User: The target is a RidA family protein from Sphingomonadaceae, paired with a 64-residue minibinder.

Target sequence: MIKVRPVIAPSDPLPAAASWSPALRIGEELIVSGVHARQANGMMPADAAAQFDAALDKLEALIFAEGGTRDNVVKLTVYLSDIADKDAVNAVRARRFGPIYPCSTLLAVSGFAFPELKVEVDAIVRLDATLNGG

Starting binder: MIKISDLDHDPKNGRSRYTSEDYRVLIQKNVDRYSLYIKTKAGQVYMFKSEKREDLEKIVERLR

Predicted starting complex, target first:
């Protein structure tokens, strides 16, 4: 039987009343809840590319805490509040990952939990698989 | 005290790593900058970014 362990997100405190986990460690897999650029003080970058970059920083810090790197990310789901931001967000993905890229779904949604958010991303991580040898 | 020469560098992926009882350290080269990740024995995780690798190396050299 594979053990499941909740993972503490190093970048964000979890509210005491939260009915969700920031991530779960399941053997060598991490299932990561949606990550966004909003800091505890409410601050976030104004544009989608900078928000995505900041969200990926949080994601990489969480993966690092569990012993991995971005090369262990096998799937991203990228949520946008406005599909017009697609090209700017895709450019960030191209800079942060590669040459073998994770699977990725990108779509627009009607909104996020905070109205200033333009990008949110969730991830599936395999700590026993590396896309680019790292 | 960690010396930069103690980091294990992999030129294929641009990562430099160090692991001891007290720290796990990763310096990672990106297209436009470097990232530094540090995990302490207590489980705290820190992240730093700089266009200059040497700025991050100075942080690593100050770890006790």
């Amino acid at each position: 039987m594979i053990k499941v362990r909740p993972v503490i997100a190093p970048s964000d405190p979890l509210p005491a009343a939260a009915s969700w986990s920031p991530a779960l460690r399941i053997g060598e897999e991490l299932i990561v809840s949606g990550v966004h650029a909003r800091q505890a003080n409410g601050m976030m970058p104004a544009d989608a590319a900078a928000q995505f970059d900041a969200a990926l920083d949080k994601l990489e810090a969480l993966i690092f805490a569990e012993g991995g790197t971005r090369d262990n990310v096998v799937k991203l789901t990228v949520y946008l509040s406005d599909i017009a931001d697609k090209d700017a967000v895709n450019a960030v993905r191209a800079r942060r990952f590669g040459p073998i890229y994770p699977c990725s779904t990108l779509l627009a949604v009607s909104g996020f939990a905070f109205p200033e958010l333009k990008v949110e991303v969730d991830a599936i991580v395999r700590l026993d698989a590396t896309l680019n040898g790292g | 005290m960690i010396k930069i020469s103690d980091l294990d560098h992999d030129p294929k992926n641009g990562r430099s790593r160090y692991t001891s009882e007290d720290y796990r350290v990763l310096i990672q080269k990106n297209v436009d900058r470097y990232s530094l990740y540090i995990k302490t024995k207590a489980g705290q995780v820190y992240m730093f970014k700089s266009e200059k690798r040497e700025d991050l190396e100075k942080i690593v050299e100050r770890l006790r």

What is the binding site like?

Expert: It includes a helical surface with acidic Asp53, Asp57 and Glu60 and nonpolar Ala61, Phe64 and Ala65. Target Thr69, Arg70, Asp71, Arg95, Arg96 and the tail, Asn132 to Gly134, extend the site. The binder meets it mainly with beta strands. All structures and binding changes here are computed predictions, not observations. Each step mutates the working design, meaning the best binder so far.

User: Can the Ile38Tyr variant out-bind the starting design?

Expert: No, it is predicted to fall far short. Ile38, on strand 4, only grazes target Phe64, and the variant cannot be placed reliably. The bulkier tyrosine may disturb the binder's own packing.

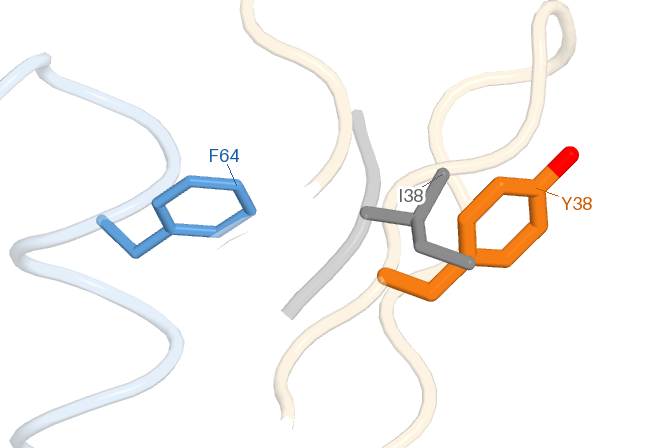
Ile38Tyr near target Phe64, with the old side chain gray, the new one orange and target residues blue. Each close-up shows one of several predicted models, with close polar atoms joined by dashes; a bond that most other predictions lack is treated as absent in the text.

User: If the Arg15Ser, Arg24Lys variant were made, would it lose grip?

Expert: Yes, its predicted grip would loosen greatly. On strand 2, serine gives up Arg15's salt bridge to target Asp71 and its contact with Thr69. On strand 3, Arg24 lies against target Phe64 and hydrogen-bonds to its backbone, whereas lysine hardly reaches it. New salt bridges elsewhere apparently cannot compensate, and either mutation could be responsible.

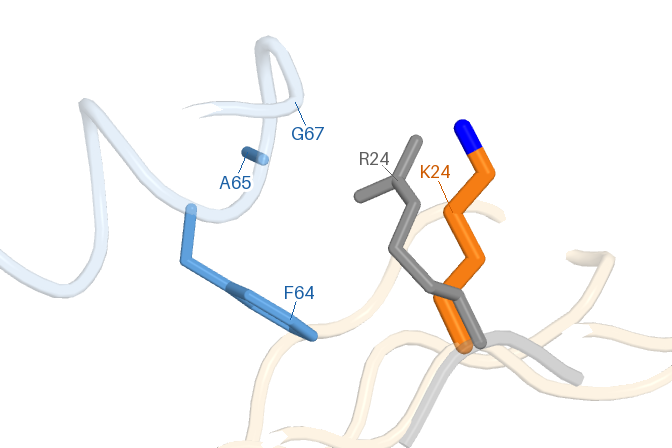
Arg24Lys beside target Phe64, Ala65 and Gly67.

User: Does Tyr37His with Lys39Ile improve binding?

Expert: No, it makes predicted binding much worse. These strand 4 residues originally cover target Glu60, Ala61, Phe64 and Ala65, with Lys39 hydrogen-bonding to Ala65's backbone. The variant has no dependable placement, perhaps because that cover is disrupted.

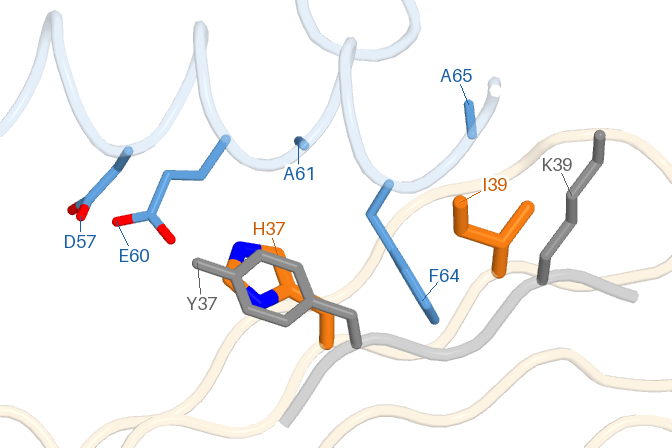
Tyr37His and Lys39Ile with target Glu60, Ala61, Phe64 and Ala65.

User: Is Arg24Leu an upgrade?

Expert: No, a predicted downgrade. Leucine still rests on target Phe64, but its side chain cannot donate a hydrogen bond to the backbone. This suggests that arginine's polar tip matters here.

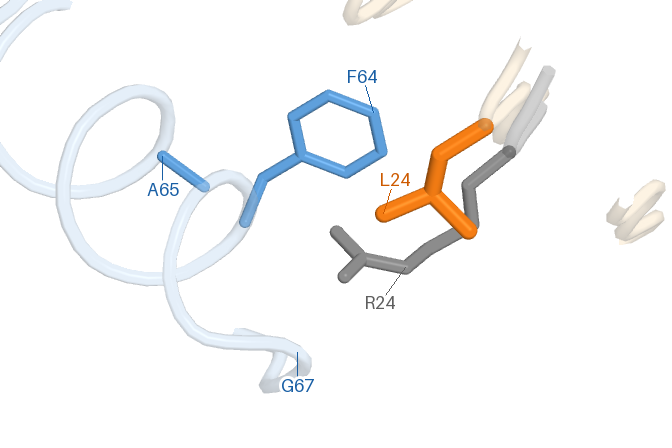
Arg24Leu beside target Phe64, Ala65 and Gly67.

User: Can Val31Gln out-bind the working design?

Expert: No, it ties in the prediction. This loop position goes from brushing target Arg95 to resting against it, while binder Lys39 loses its packing against target Ala65. Valine stays.

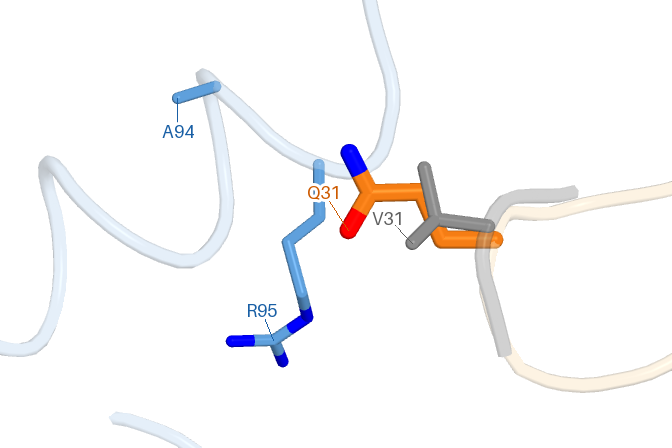
Val31Gln near target Ala94 and Arg95.

User: Would a variant with Arg15Glu and Arg17Ile lose grip?

Expert: Yes, its modelled grip would loosen sharply, leaving no trustworthy bound arrangement. These strand 2 arginines normally hold target Asp71 and the backbone of Gly134. Glutamate may repel Asp71, and isoleucine's side chain cannot hydrogen-bond, but this step does not separate the effects.

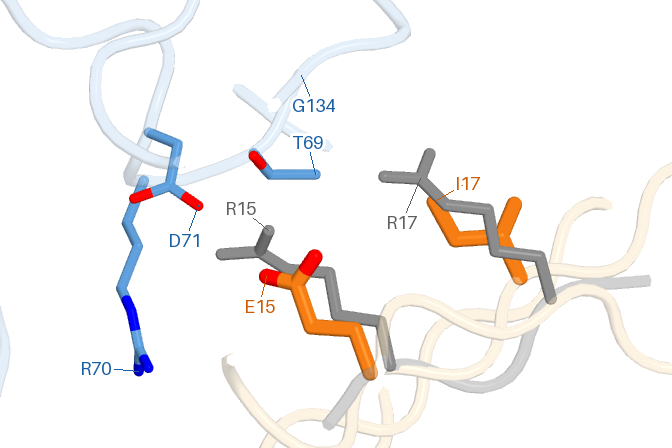
Arg15Glu and Arg17Ile with target Thr69, Arg70, Asp71 and Gly134.

User: Does Tyr37Leu improve binding?

Expert: No, it is predicted to be roughly neutral. Tyrosine spans target Glu60, Ala61 and Phe64, while leucine keeps only Phe64. Neighbours may compensate, as binder Val45 reaches target Ala61 and binder Lys49 pairs with target Asp53, although other contacts disappear.

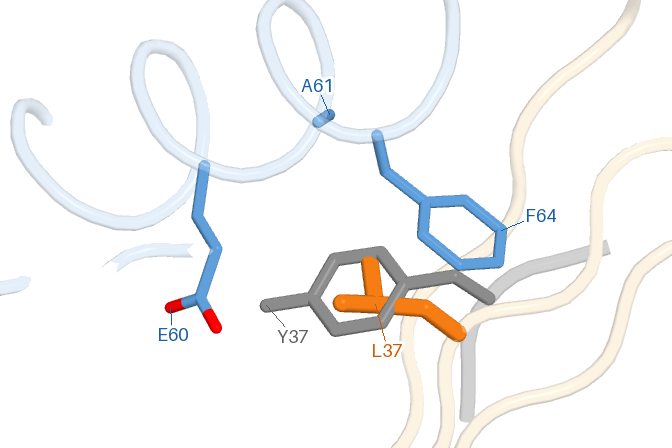
Tyr37Leu with target Glu60, Ala61 and Phe64.

User: Is Leu26Met an upgrade?

Expert: Yes, a predicted upgrade, and it enters the working design. Both side chains reach from strand 3 onto target Phe64, and binder Gln28 loses a hydrogen bond to target Glu60, so the contacts do not explain the gain. Flexible, unbranched methionine may fit the ring more comfortably.

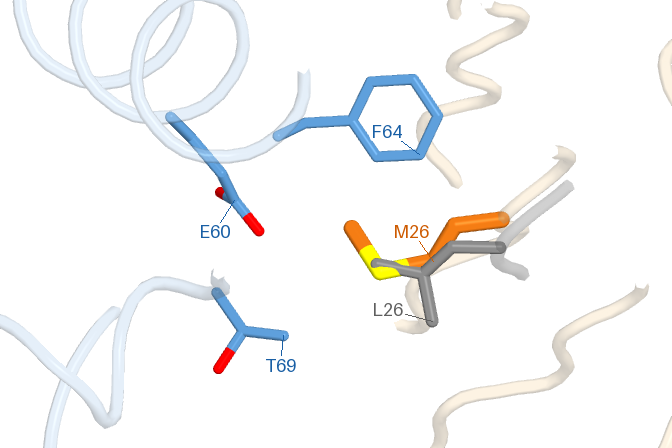
Leu26Met with target Glu60, Phe64 and Thr69.

User: Can Val31Pro out-bind this new working design?

Expert: No, the prediction is a tie, so valine stays. In this design Val31 leans on target Arg95, while proline only skims it, apparently at little cost.

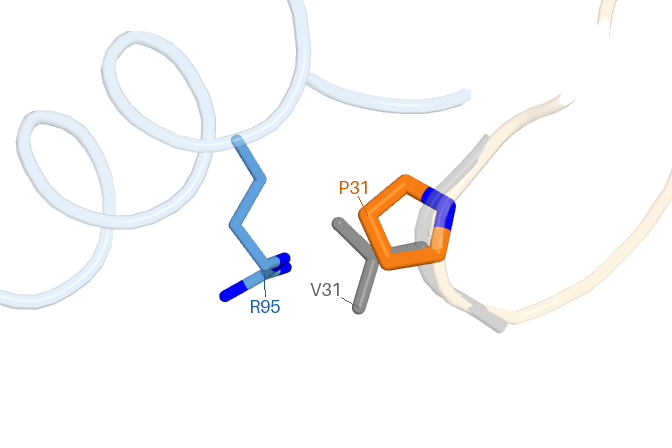
Val31Pro near target Arg95.

User: If the Arg33His variant were made, would it lose grip?

Expert: Yes, its grip is expected to loosen. Arg33, on strand 4, forms salt bridges with target Asp53 and Asp57. Shorter, mostly uncharged histidine makes no lasting contact. Losing those bridges probably outweighs any relief from repulsion by nearby target Arg96.

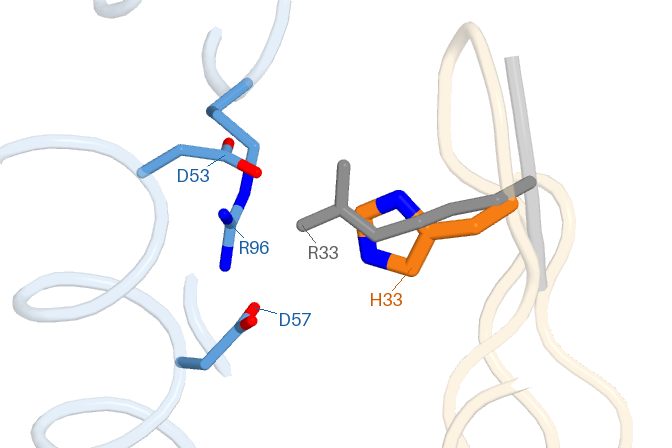
Arg33His with target Asp53, Asp57 and Arg96.

User: Does Val31Trp improve binding?

Expert: No, the computed effect is about neutral. Tryptophan keeps valine's contact with target Arg95 and adds Arg96, but covering more of these flexible, charged side chains seems to earn little.

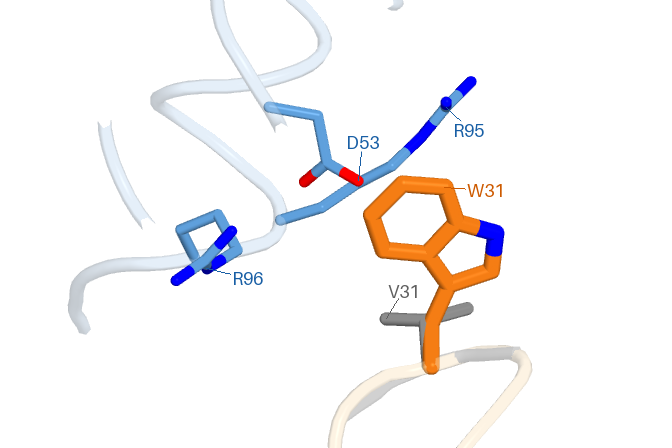
Val31Trp with target Asp53, Arg95 and Arg96.

User: Is Gln28Arg with Tyr37Lys an upgrade?

Expert: No, a large predicted downgrade, with no reliable docking position. Gln28, on strand 3, sits against target Arg70, which could repel an arginine. Tyr37 covers target Glu60, Ala61 and Phe64 and, in this working design, hydrogen-bonds to Glu60. Lysine may suit the nonpolar part poorly, though neither mutation is isolated.

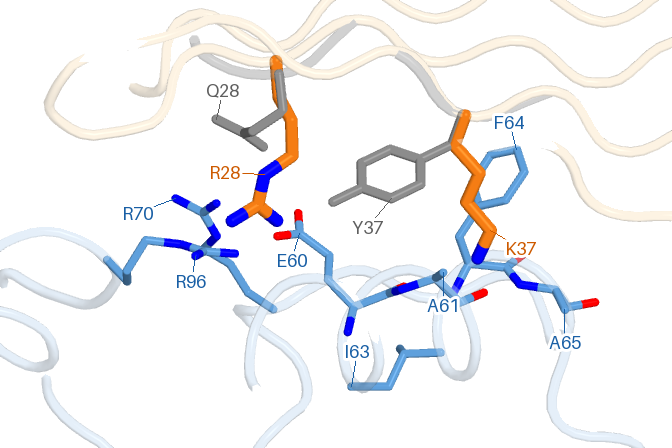
Tyr37Lys and Gln28Arg laid onto the earlier design's pose, with target Glu60, Ala61, Phe64 and Arg70.

User: Can the Arg17Tyr, Lys29Tyr variant out-bind the working design?

Expert: No, it is predicted to fall short. Tyr17 loses arginine's hydrogen bond to target Gly134, merely brushing that residue and Thr69. Position 29, on strand 3, scarcely meets target Arg70 either way. The lost tail bond is a plausible cause, but hydrogen bonds shift elsewhere too, and either mutation may contribute.

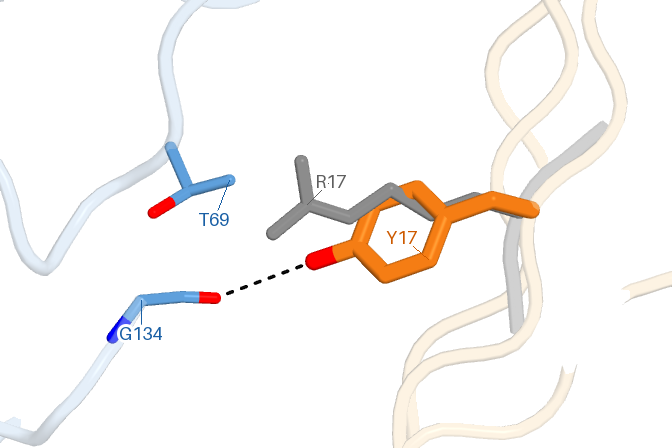
Arg17Tyr near target Thr69 and Gly134.

User: Would a variant with Val31Pro and Tyr37Phe lose grip?

Expert: No, its predicted grip would tighten, and both mutations join the working design. Proline touches target Arg95 as valine does. Phenylalanine gives up the hydrogen bond to target Glu60 but still covers Glu60, Ala61 and Phe64. Since Val31Pro alone ties, Tyr37Phe probably makes the difference, at least alongside proline. A ring without a hydroxyl may be easier to bury here.

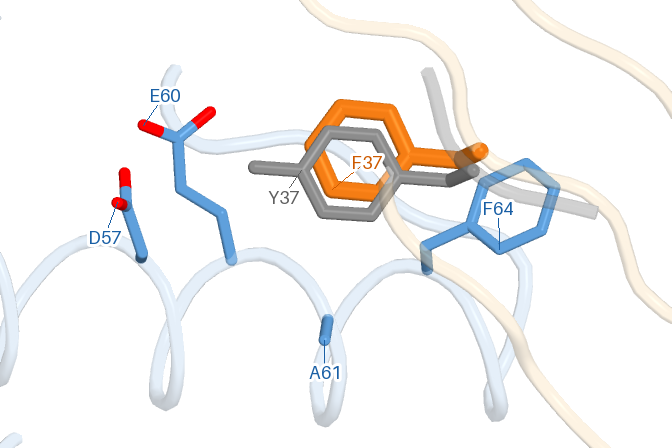
Tyr37Phe with target Asp57, Glu60, Ala61 and Phe64.

User: Does Asn13Arg improve binding?

Expert: No, predicted binding hardly changes. This loop residue trades a hydrogen bond to the backbone of target Gly133 for contact with Asn132, while binder Met26 slips off target Thr69.

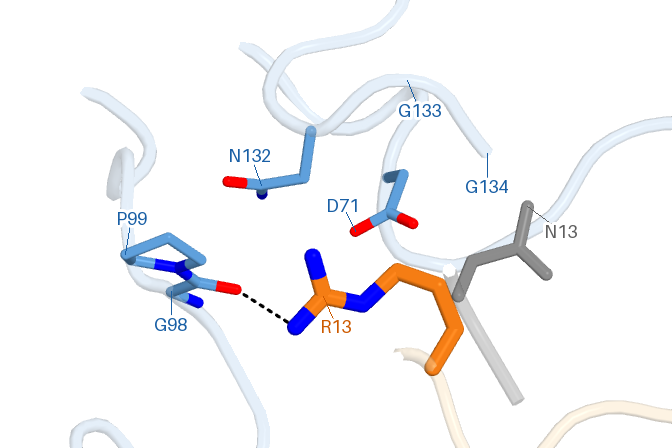
Asn13Arg with target Asp71, Pro99 and Asn132 to Gly134.

User: Is Asn13Arg with Val25Ile an upgrade?

Expert: No, more of a predicted sidegrade. Arg13 replaces the bond to target Gly133 with one to Asn132's backbone and adds a salt bridge to Asp71. Exposure to water may limit their value. Position 25, on strand 3, only grazes target Phe64 with either residue.

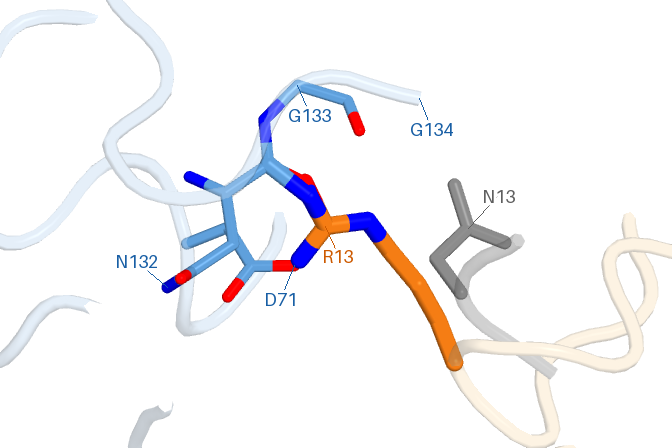
Asn13Arg with target Asp71, Asn132, Gly133 and Gly134.

User: Can Asn13Arg with Arg62Ser out-bind the working design?

Expert: No, it is a computed tie, so Asn13 stays. Arg13 again engages target Asp71 and Asn132 in place of Gly133, while binder Arg17 loses its bond to target Gly134. Position 62, in the binder's helix, has no persistent target contact before or after.

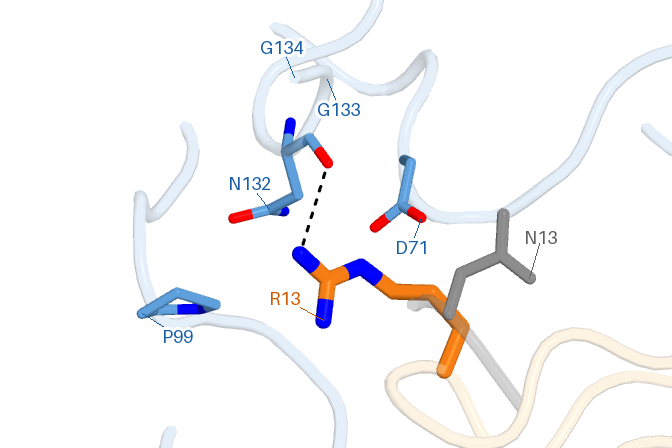
Asn13Arg near target Asp71, Pro99, Asn132 and Gly134.

User: If the Arg15Ala, Arg24Lys variant were made, would it lose grip?

Expert: Yes, its modelled grip would loosen greatly. Alanine loses target Thr69 and Asp71, and lysine gives up the hydrogen bond and most contact with target Phe64. Binder Asn13 and Arg17 also lose their bonds to the target's tail. This resembles the serine and lysine pairing, again without isolating either position.

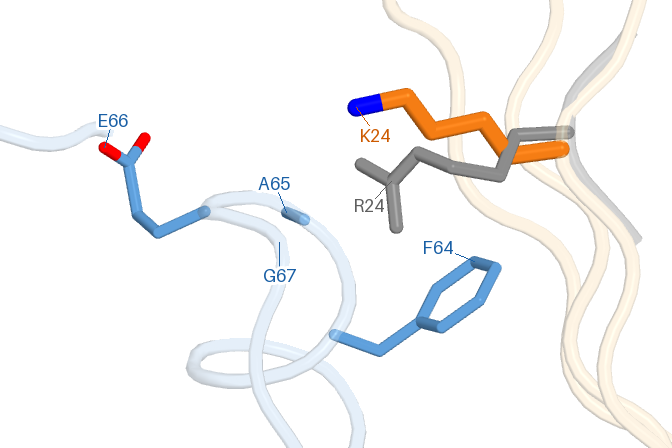
Arg24Lys beside target Phe64, Ala65, Glu66 and Gly67.

User: Does Arg24Leu with Lys49Gly improve binding?

Expert: No, it makes predicted binding far worse. Leucine again touches target Phe64 without the hydrogen bond. On strand 5, glycine removes Lys49's salt bridge to target Asp57, and binder Arg33 loses its bridge to target Asp53. The drop exceeds that of Arg24Leu alone, suggesting a cost from Lys49Gly, though the working designs differ.

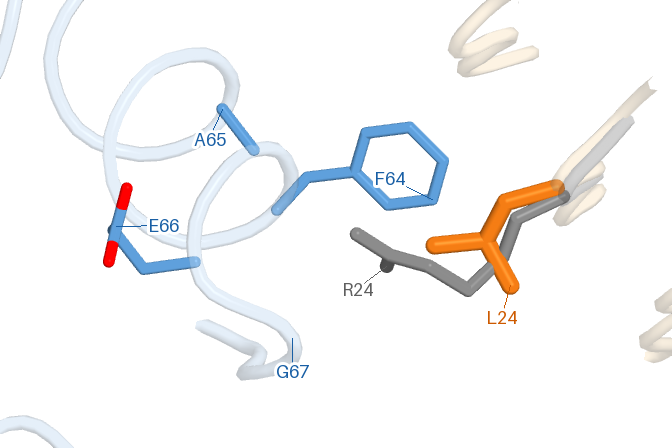
Arg24Leu beside target Phe64, Ala65, Glu66 and Gly67.

User: Which design comes out best?

Expert: The one carrying Leu26Met, Val31Pro and Tyr37Phe. It is predicted to bind better than the start, with a confidently modelled interface.

Final binder: MIKISDLDHDPKNGRSRYTSEDYRVMIQKNPDRYSLFIKTKAGQVYMFKSEKREDLEKIVERLR

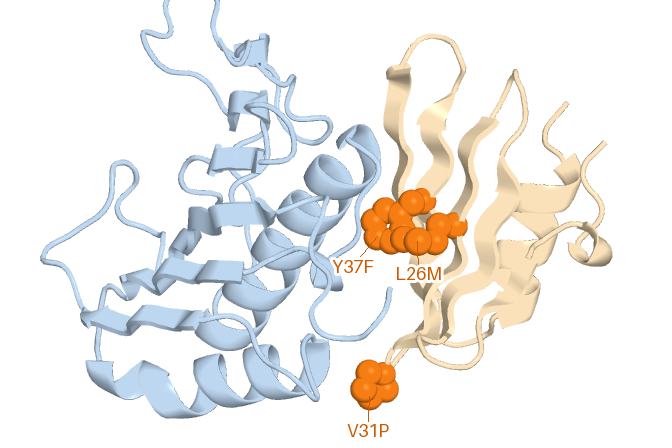
The final complex, with the target pale blue, the binder pale orange and side chains that differ from the start as orange spheres.

User: What does this target want from a binder?

Expert: The predictions favor a nonpolar centre around target Phe64, supplied by binder Met26 and Phe37. Leucine or tyrosine at 37 is tolerated. Nearby, binder Lys39 and Val45 cover target Ala65.

Around that centre, they favor long, positively charged side chains. Single mutations support binder Arg24, bonding to target Phe64's backbone, and binder Arg33, pairing with target Asp53 and Asp57. Paired mutations also suggest keeping binder Arg15, Arg17 and Lys49 for target Asp71, Gly134 and Asp57, respectively.

Binder loop positions 13 and 31 accept the changes tried, but extra contacts there bring no clear predicted gain. The predictions argue against shortening or neutralizing the interface arginines and against tyrosine at 38. Less certainly, since these come in pairs, they disfavor histidine or lysine at 37 and new charges facing like charges on the target.